# Side-chain swaps in a nanobody against Cas2

The target is bacterial Cas2, a CRISPR-associated protein that works with Cas1 in spacer acquisition. The site is a largely helical surface with an adjoining loop, where charged side chains lie among a few hydrophobic ones.

Target sequence: MANNLMISYDLNSPGQDYDAVISRIQSLGNWAKVHKSLWYVNSNYSAAQAADLVWGKMDRNDQLIVIDTTNNNANWYNLSDEVSGFIRQYWQR

Starting nanobody (VHH): EVQLLESGGGEVQPGGSLRLSCAASGFTFSSYPMSWYRQAPGKQREWVSVIFPSGVTDYAESVKGRFTISRDNAKNTLYLQMSSLRAEDTAVYYCVRIYRGEPPRKPENADYWGQGTLVTVKP

Numbering runs sequentially along each chain and follows no antibody scheme. All structures and binding effects here come from computation, not experiment.

In the starting model, the binder's CDR2 lies against the target helix running from Ala48 to Lys57, while CDR3 covers the end of that helix and the loop out to Arg60. Each variant is compared with its parent, the best design up to that point.

## 1. F52R

The binder's Phe52, in CDR2, rests against the target's Asp52, which happens to share its number. Swapping it for arginine is predicted to weaken binding greatly. The variant cannot be placed on the target with confidence. A positive charge beside an aspartate looks attractive, but a flexible, strongly hydrated side chain is probably a poor substitute for the ring.

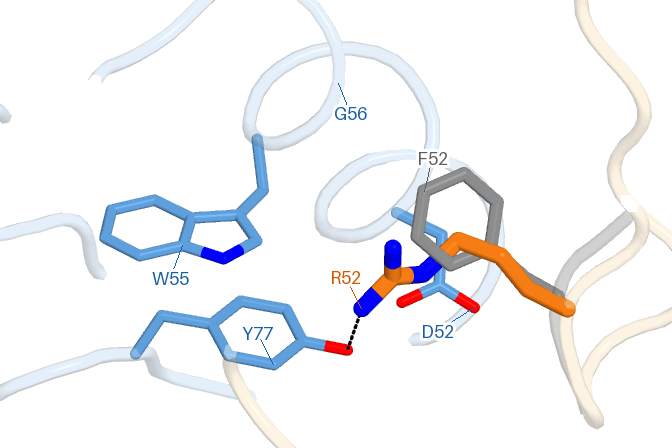
F52R near target Asp52, Trp55, Gly56 and Tyr77, with the old side chain in gray, the new one in orange and target residues in blue. The close-ups each come from a single predicted structure, whose polar contacts are dashed; a bond that most other predictions lack is treated as absent in the text.

## 2. S54A

Ser54 in CDR2 touches target Ala48 and Gln49 and hydrogen-bonds to Asp52. The swap to alanine is computed to be unfavorable. Alanine keeps both packing contacts but has no hydroxyl to offer the carboxylate, so the missing hydrogen bond is the likely cost.

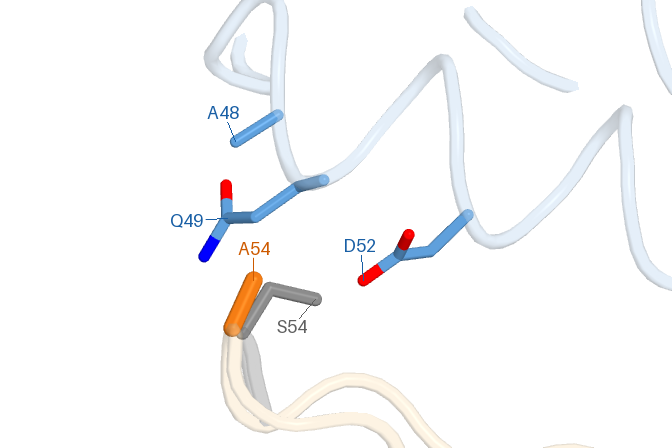
S54A beside target Ala48, Gln49 and Asp52.

## 3. G101M

Methionine replaces Gly101 of CDR3, which makes a backbone hydrogen bond to target Trp55. Predicted binding falls sharply, and no reliable bound arrangement emerges. Glycine allows close approaches and backbone angles that other residues resist, and the loop may need one or both to make that bond.

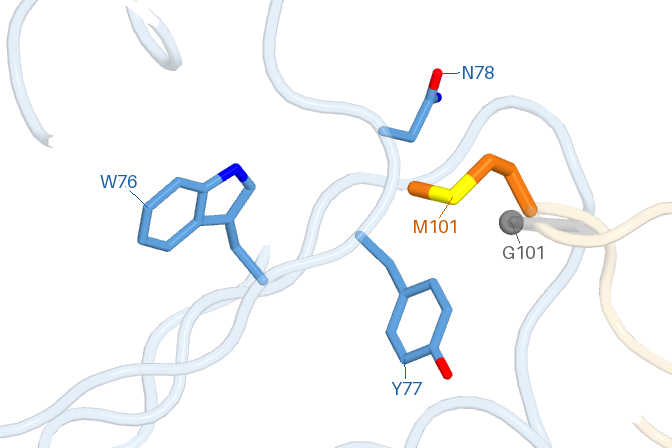
G101M with target Trp76, Tyr77 and Asn78.

## 4. F52K

This variant puts lysine in place of the binder's Phe52, the ring lying on target Asp52. The computed effect is strongly unfavorable. As with arginine, the binder's placement becomes uncertain, which suggests that a complementary charge cannot make up for lost aromatic packing here.

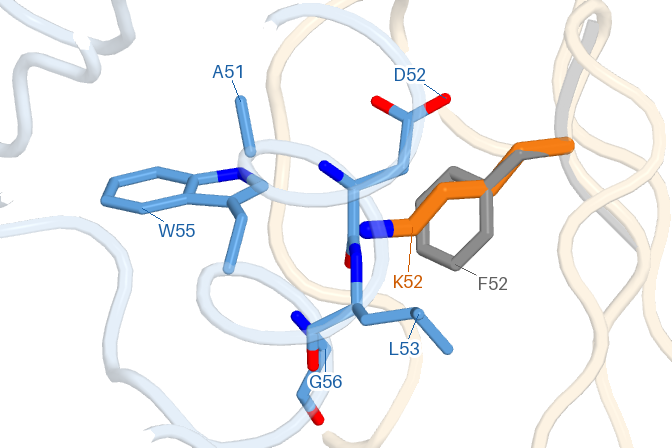
F52K laid onto the parent's pose, with target Ala51, Asp52, Leu53, Trp55 and Gly56.

## 5. F52H

Here the binder's Phe52, packed against target Asp52, becomes histidine. The swap is predicted to weaken binding, though less severely than arginine or lysine. The model is too uncertain to assign new contacts. Histidine may preserve some of the flat shape while being too small and polar to stand in fully.

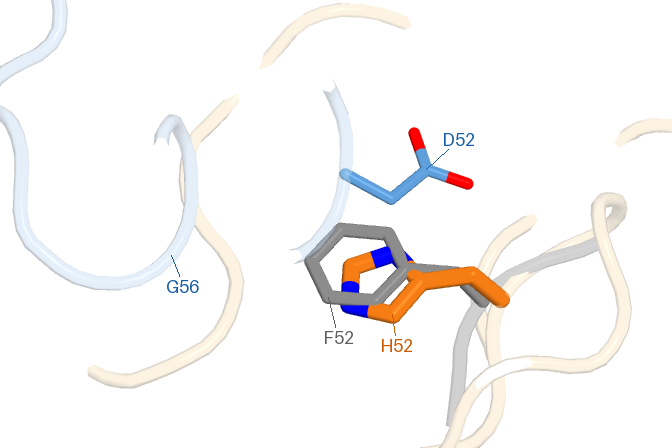
F52H next to target Asp52 and Gly56.

## 6. P53T

Pro53 of CDR2, which has no consistent contact with the target, is swapped for threonine. This is computed to be favorable, and the variant becomes the parent. Thr53 only grazes target Asp52, hardly enough to explain the gain. Removing proline's backbone constraint may instead let the neighboring CDR2 residues settle better.

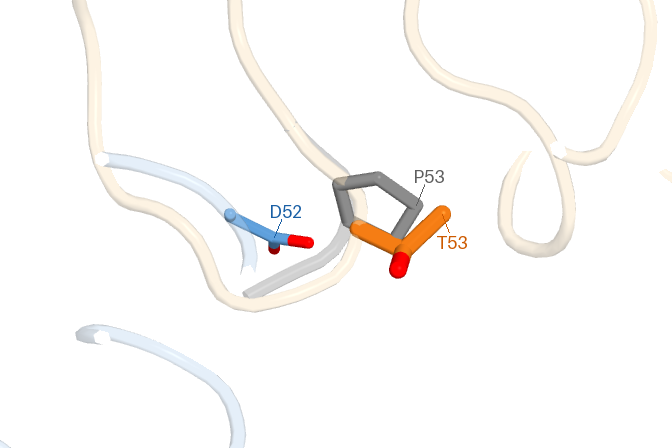
P53T and the nearby target Asp52.

## 7. P103N

Asparagine takes the place of Pro103, a CDR3 residue nestled among target Trp55, Met58, Asp59 and Arg60. Binding is predicted to be much weaker, and the complex has no dependable geometry. Proline probably both fills this niche and stiffens the loop, and a flexible, polar amide suits neither job.

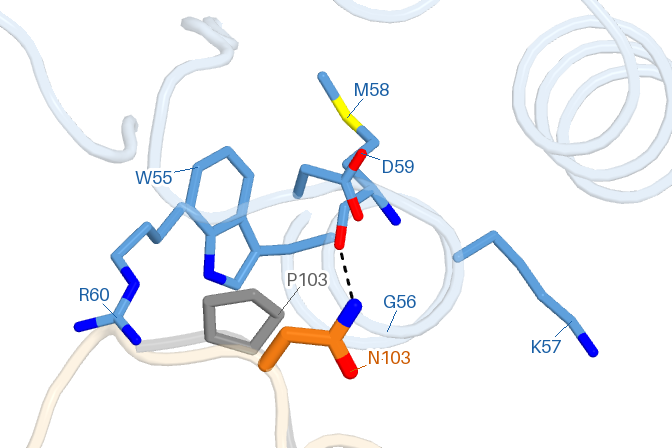
P103N against the target stretch from Trp55 to Arg60.

## 8. E102L

Glu102 in CDR3 lies along target Arg60 and forms a salt bridge with it. Leucine at this position is predicted to strengthen binding, so E102L joins P53T in the parent. The salt bridge is gone, but the packing on Arg60 remains. An exposed ion pair often yields little once desolvation is paid for, and leucine may cover the arginine's aliphatic stem at lower cost.

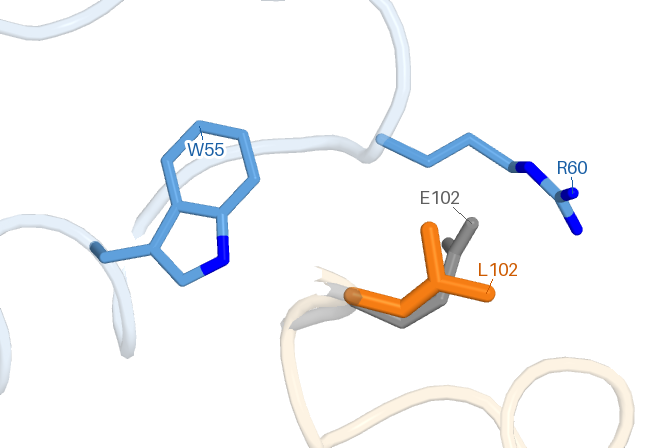
E102L with target Trp55 and Arg60.

## 9. F52H

Histidine again replaces the binder's Phe52 over target Asp52, now in a parent carrying Thr53 and Leu102. The swap is computed to be highly unfavorable. This time the imidazole can be seen resting on Asp52, just as the phenyl ring does, so the contacts alone do not explain the loss. Ring size and hydrophobicity may matter more than simply reaching the aspartate.

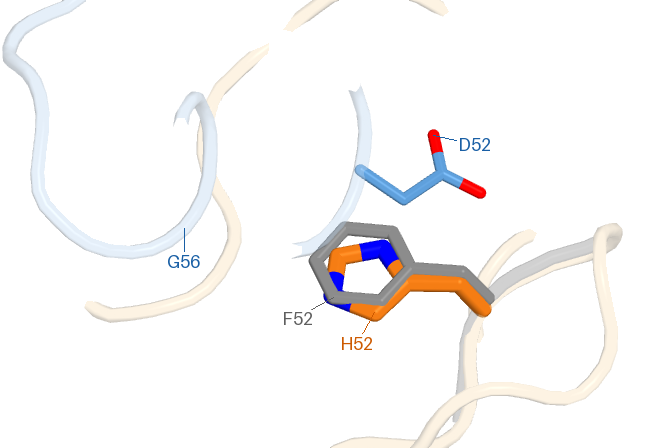
F52H in the current parent, beside target Asp52 and Gly56.

## 10. V56L

In the current parent, Val56 of CDR2 sits against target Tyr45, Gln49 and Leu53. Lengthening it to leucine brings a large drop in predicted binding. Leu56 still touches Gln49 and Leu53 but loses Tyr45, and the binder's Ser54 loses both its packing on Ala48 and Gln49 and its hydrogen bond to Asp52. The longer side chain seems to lever this part of CDR2 off the helix.

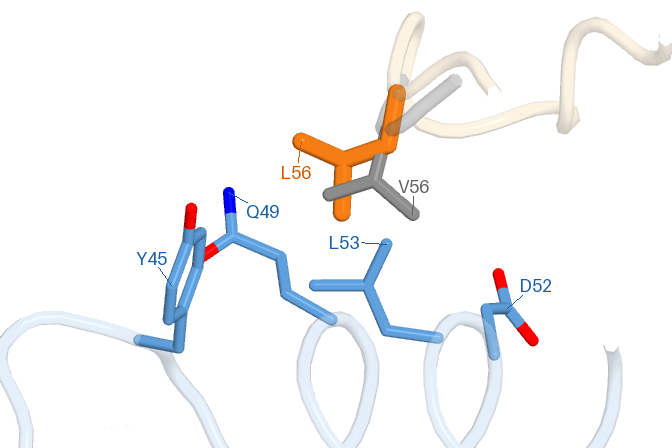
V56L among target Tyr45, Gln49, Asp52 and Leu53.

## 11. R105N

Arg105 of CDR3, whose positive charge lies near that of target Lys57, becomes asparagine. Computed binding is essentially unchanged, and the parent keeps its arginine. Asn105 just brushes target Gly56. The like-charge pairing disappears, but solvent may already screen it well enough that there is little to gain.

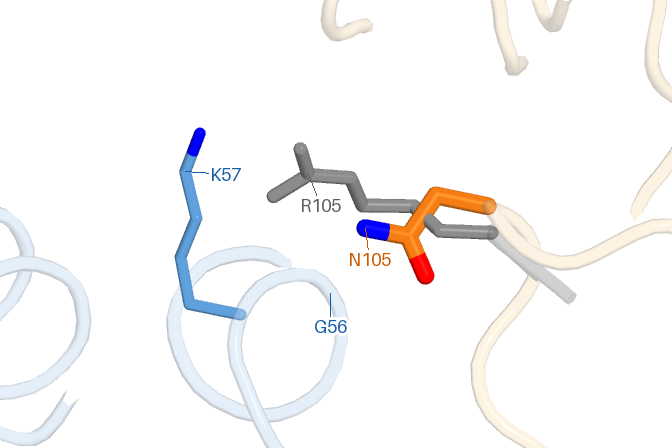
R105N near target Gly56 and Lys57.

## 12. S54N

This swap puts asparagine at the binder's Ser54, which contacts target Ala48 and Gln49 and donates a hydrogen bond to Asp52. It is predicted to weaken binding substantially, and no trustworthy pose results. Asparagine can also donate hydrogen bonds, so size or geometry is the likelier problem. The milder loss with alanine fits a tight space that tolerates a smaller residue better than a larger one.

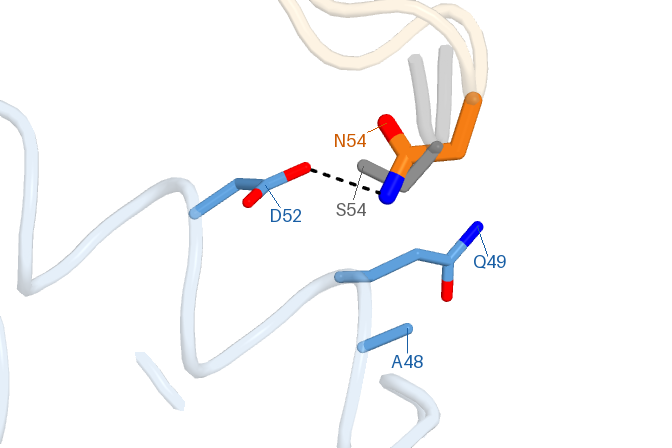
S54N with target Ala48, Gln49 and Asp52.

## 13. P33W

Tryptophan replaces Pro33 in CDR1, a residue with no persistent target contact. The swap is computed to be very unfavorable. The indole does reach target Trp55 and Tyr77, but the binder's Ser54 loses its contact with Ala48. The added bulk may shift the neighboring CDR2, or CDR1 may need proline to hold its shape.

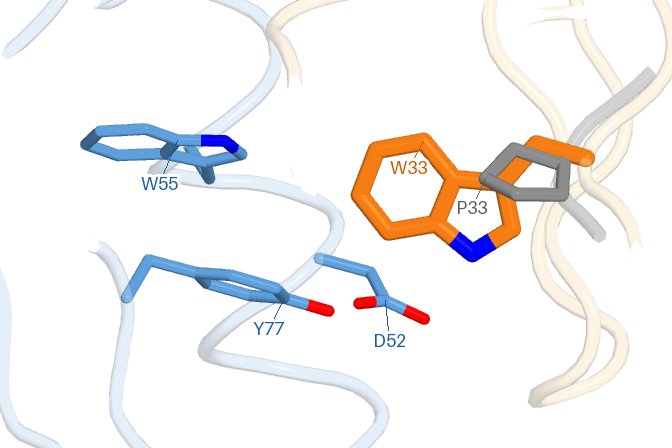
P33W alongside target Asp52, Trp55 and Tyr77.

## 14. Y99R

Tyr99 in CDR3 makes no lasting contact with the target and is swapped for arginine. Predicted binding strengthens, and Y99R is carried forward with P53T and E102L. Arg99 makes no lasting contact either, so the interface offers no direct explanation. An effect on loop conformation or longer-range electrostatics is possible.

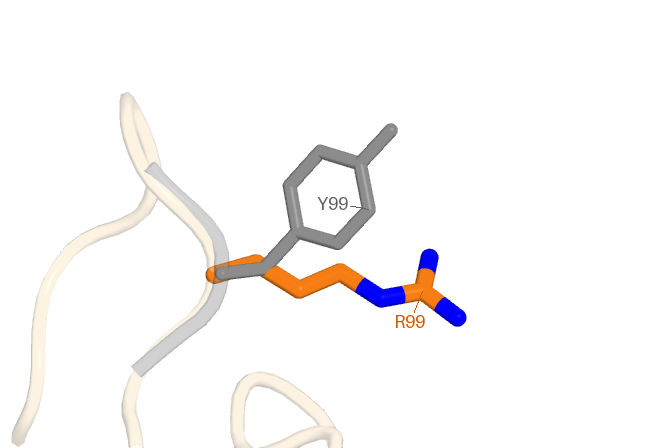
Y99R, with no target residue close enough to be drawn.

## 15. D58Q

The binder's Asp58, in CDR2, forms salt bridges with target Arg24 and Lys57. With glutamine there, binding is predicted to be far weaker. The variant's position on the target is no longer well defined. A neutral amide cannot pair ionically with either basic side chain, and this double salt bridge probably anchors the edge of CDR2.

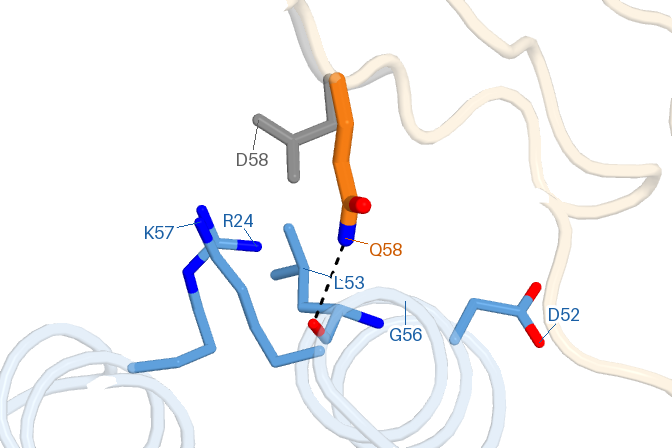
D58Q with target Arg24, Asp52, Leu53, Gly56 and Lys57.

## 16. F52Y

Tyrosine adds a hydroxyl to the binder's Phe52 where it meets target Asp52. The result is computed to be unfavorable. Tyr52 keeps the packing and gains a hydrogen bond to the Asp52 backbone, but the binder's Asp58 loses its salt bridge to target Lys57. Making room for the hydroxyl may move CDR2 enough to cost more than the new bond returns.

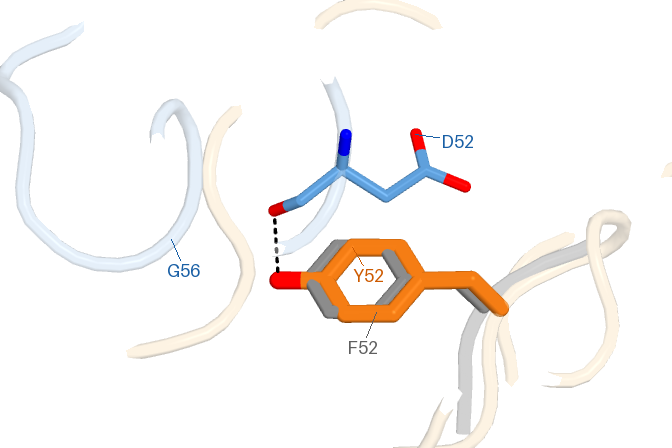
F52Y beside target Asp52 and Gly56.

## The best design and what Cas2 wants

The best design carries P53T, Y99R and E102L. It is predicted to bind much more strongly than the start, and its interface is modelled with confidence.

Final sequence: EVQLLESGGGEVQPGGSLRLSCAASGFTFSSYPMSWYRQAPGKQREWVSVIFTSGVTDYAESVKGRFTISRDNAKNTLYLQMSSLRAEDTAVYYCVRIRRGLPPRKPENADYWGQGTLVTVKP

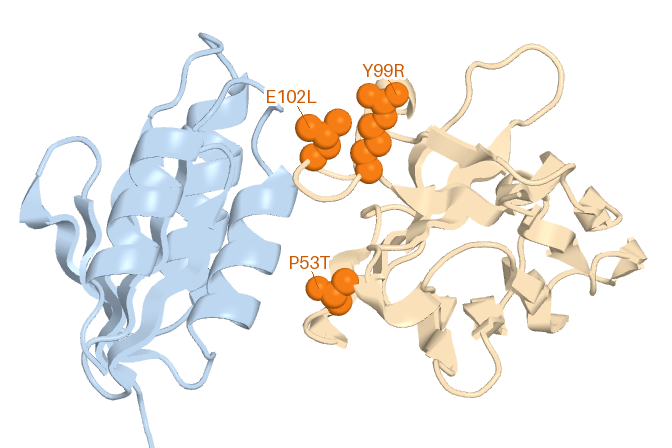
The whole final complex, with Cas2 in pale blue, the nanobody in pale orange and the side chains changed by P53T, Y99R and E102L as orange spheres.

Along the target helix, the predictions favor a closely fitted CDR2. That means a nonpolar phenyl ring at binder position 52 and a small hydroxyl at 54, both meeting target Asp52. It also means a compact valine at 56 against target Tyr45, Gln49 and Leu53, and a carboxylate at 58 paired with target Arg24 and Lys57.

In CDR3, they favor glycine at 101 by target Trp55, leucine over glutamate at 102 against Arg60, and proline at 103 in the niche at the helix end. The binder's Pro104, Lys106 and Asn109 also contact target Gly56, Asp59 and Arg60 respectively, though no variant tests them. Thr53 and Arg99 appear to help the binder indirectly.

The predictions argue against charged or more polar replacements for the binder's Phe52, extra bulk at positions 33, 54, 56 or 101, a polar amide at 103, and neutralizing Asp58. On this surface, a new contact is not expected to pay if it unsettles those CDR2 already makes.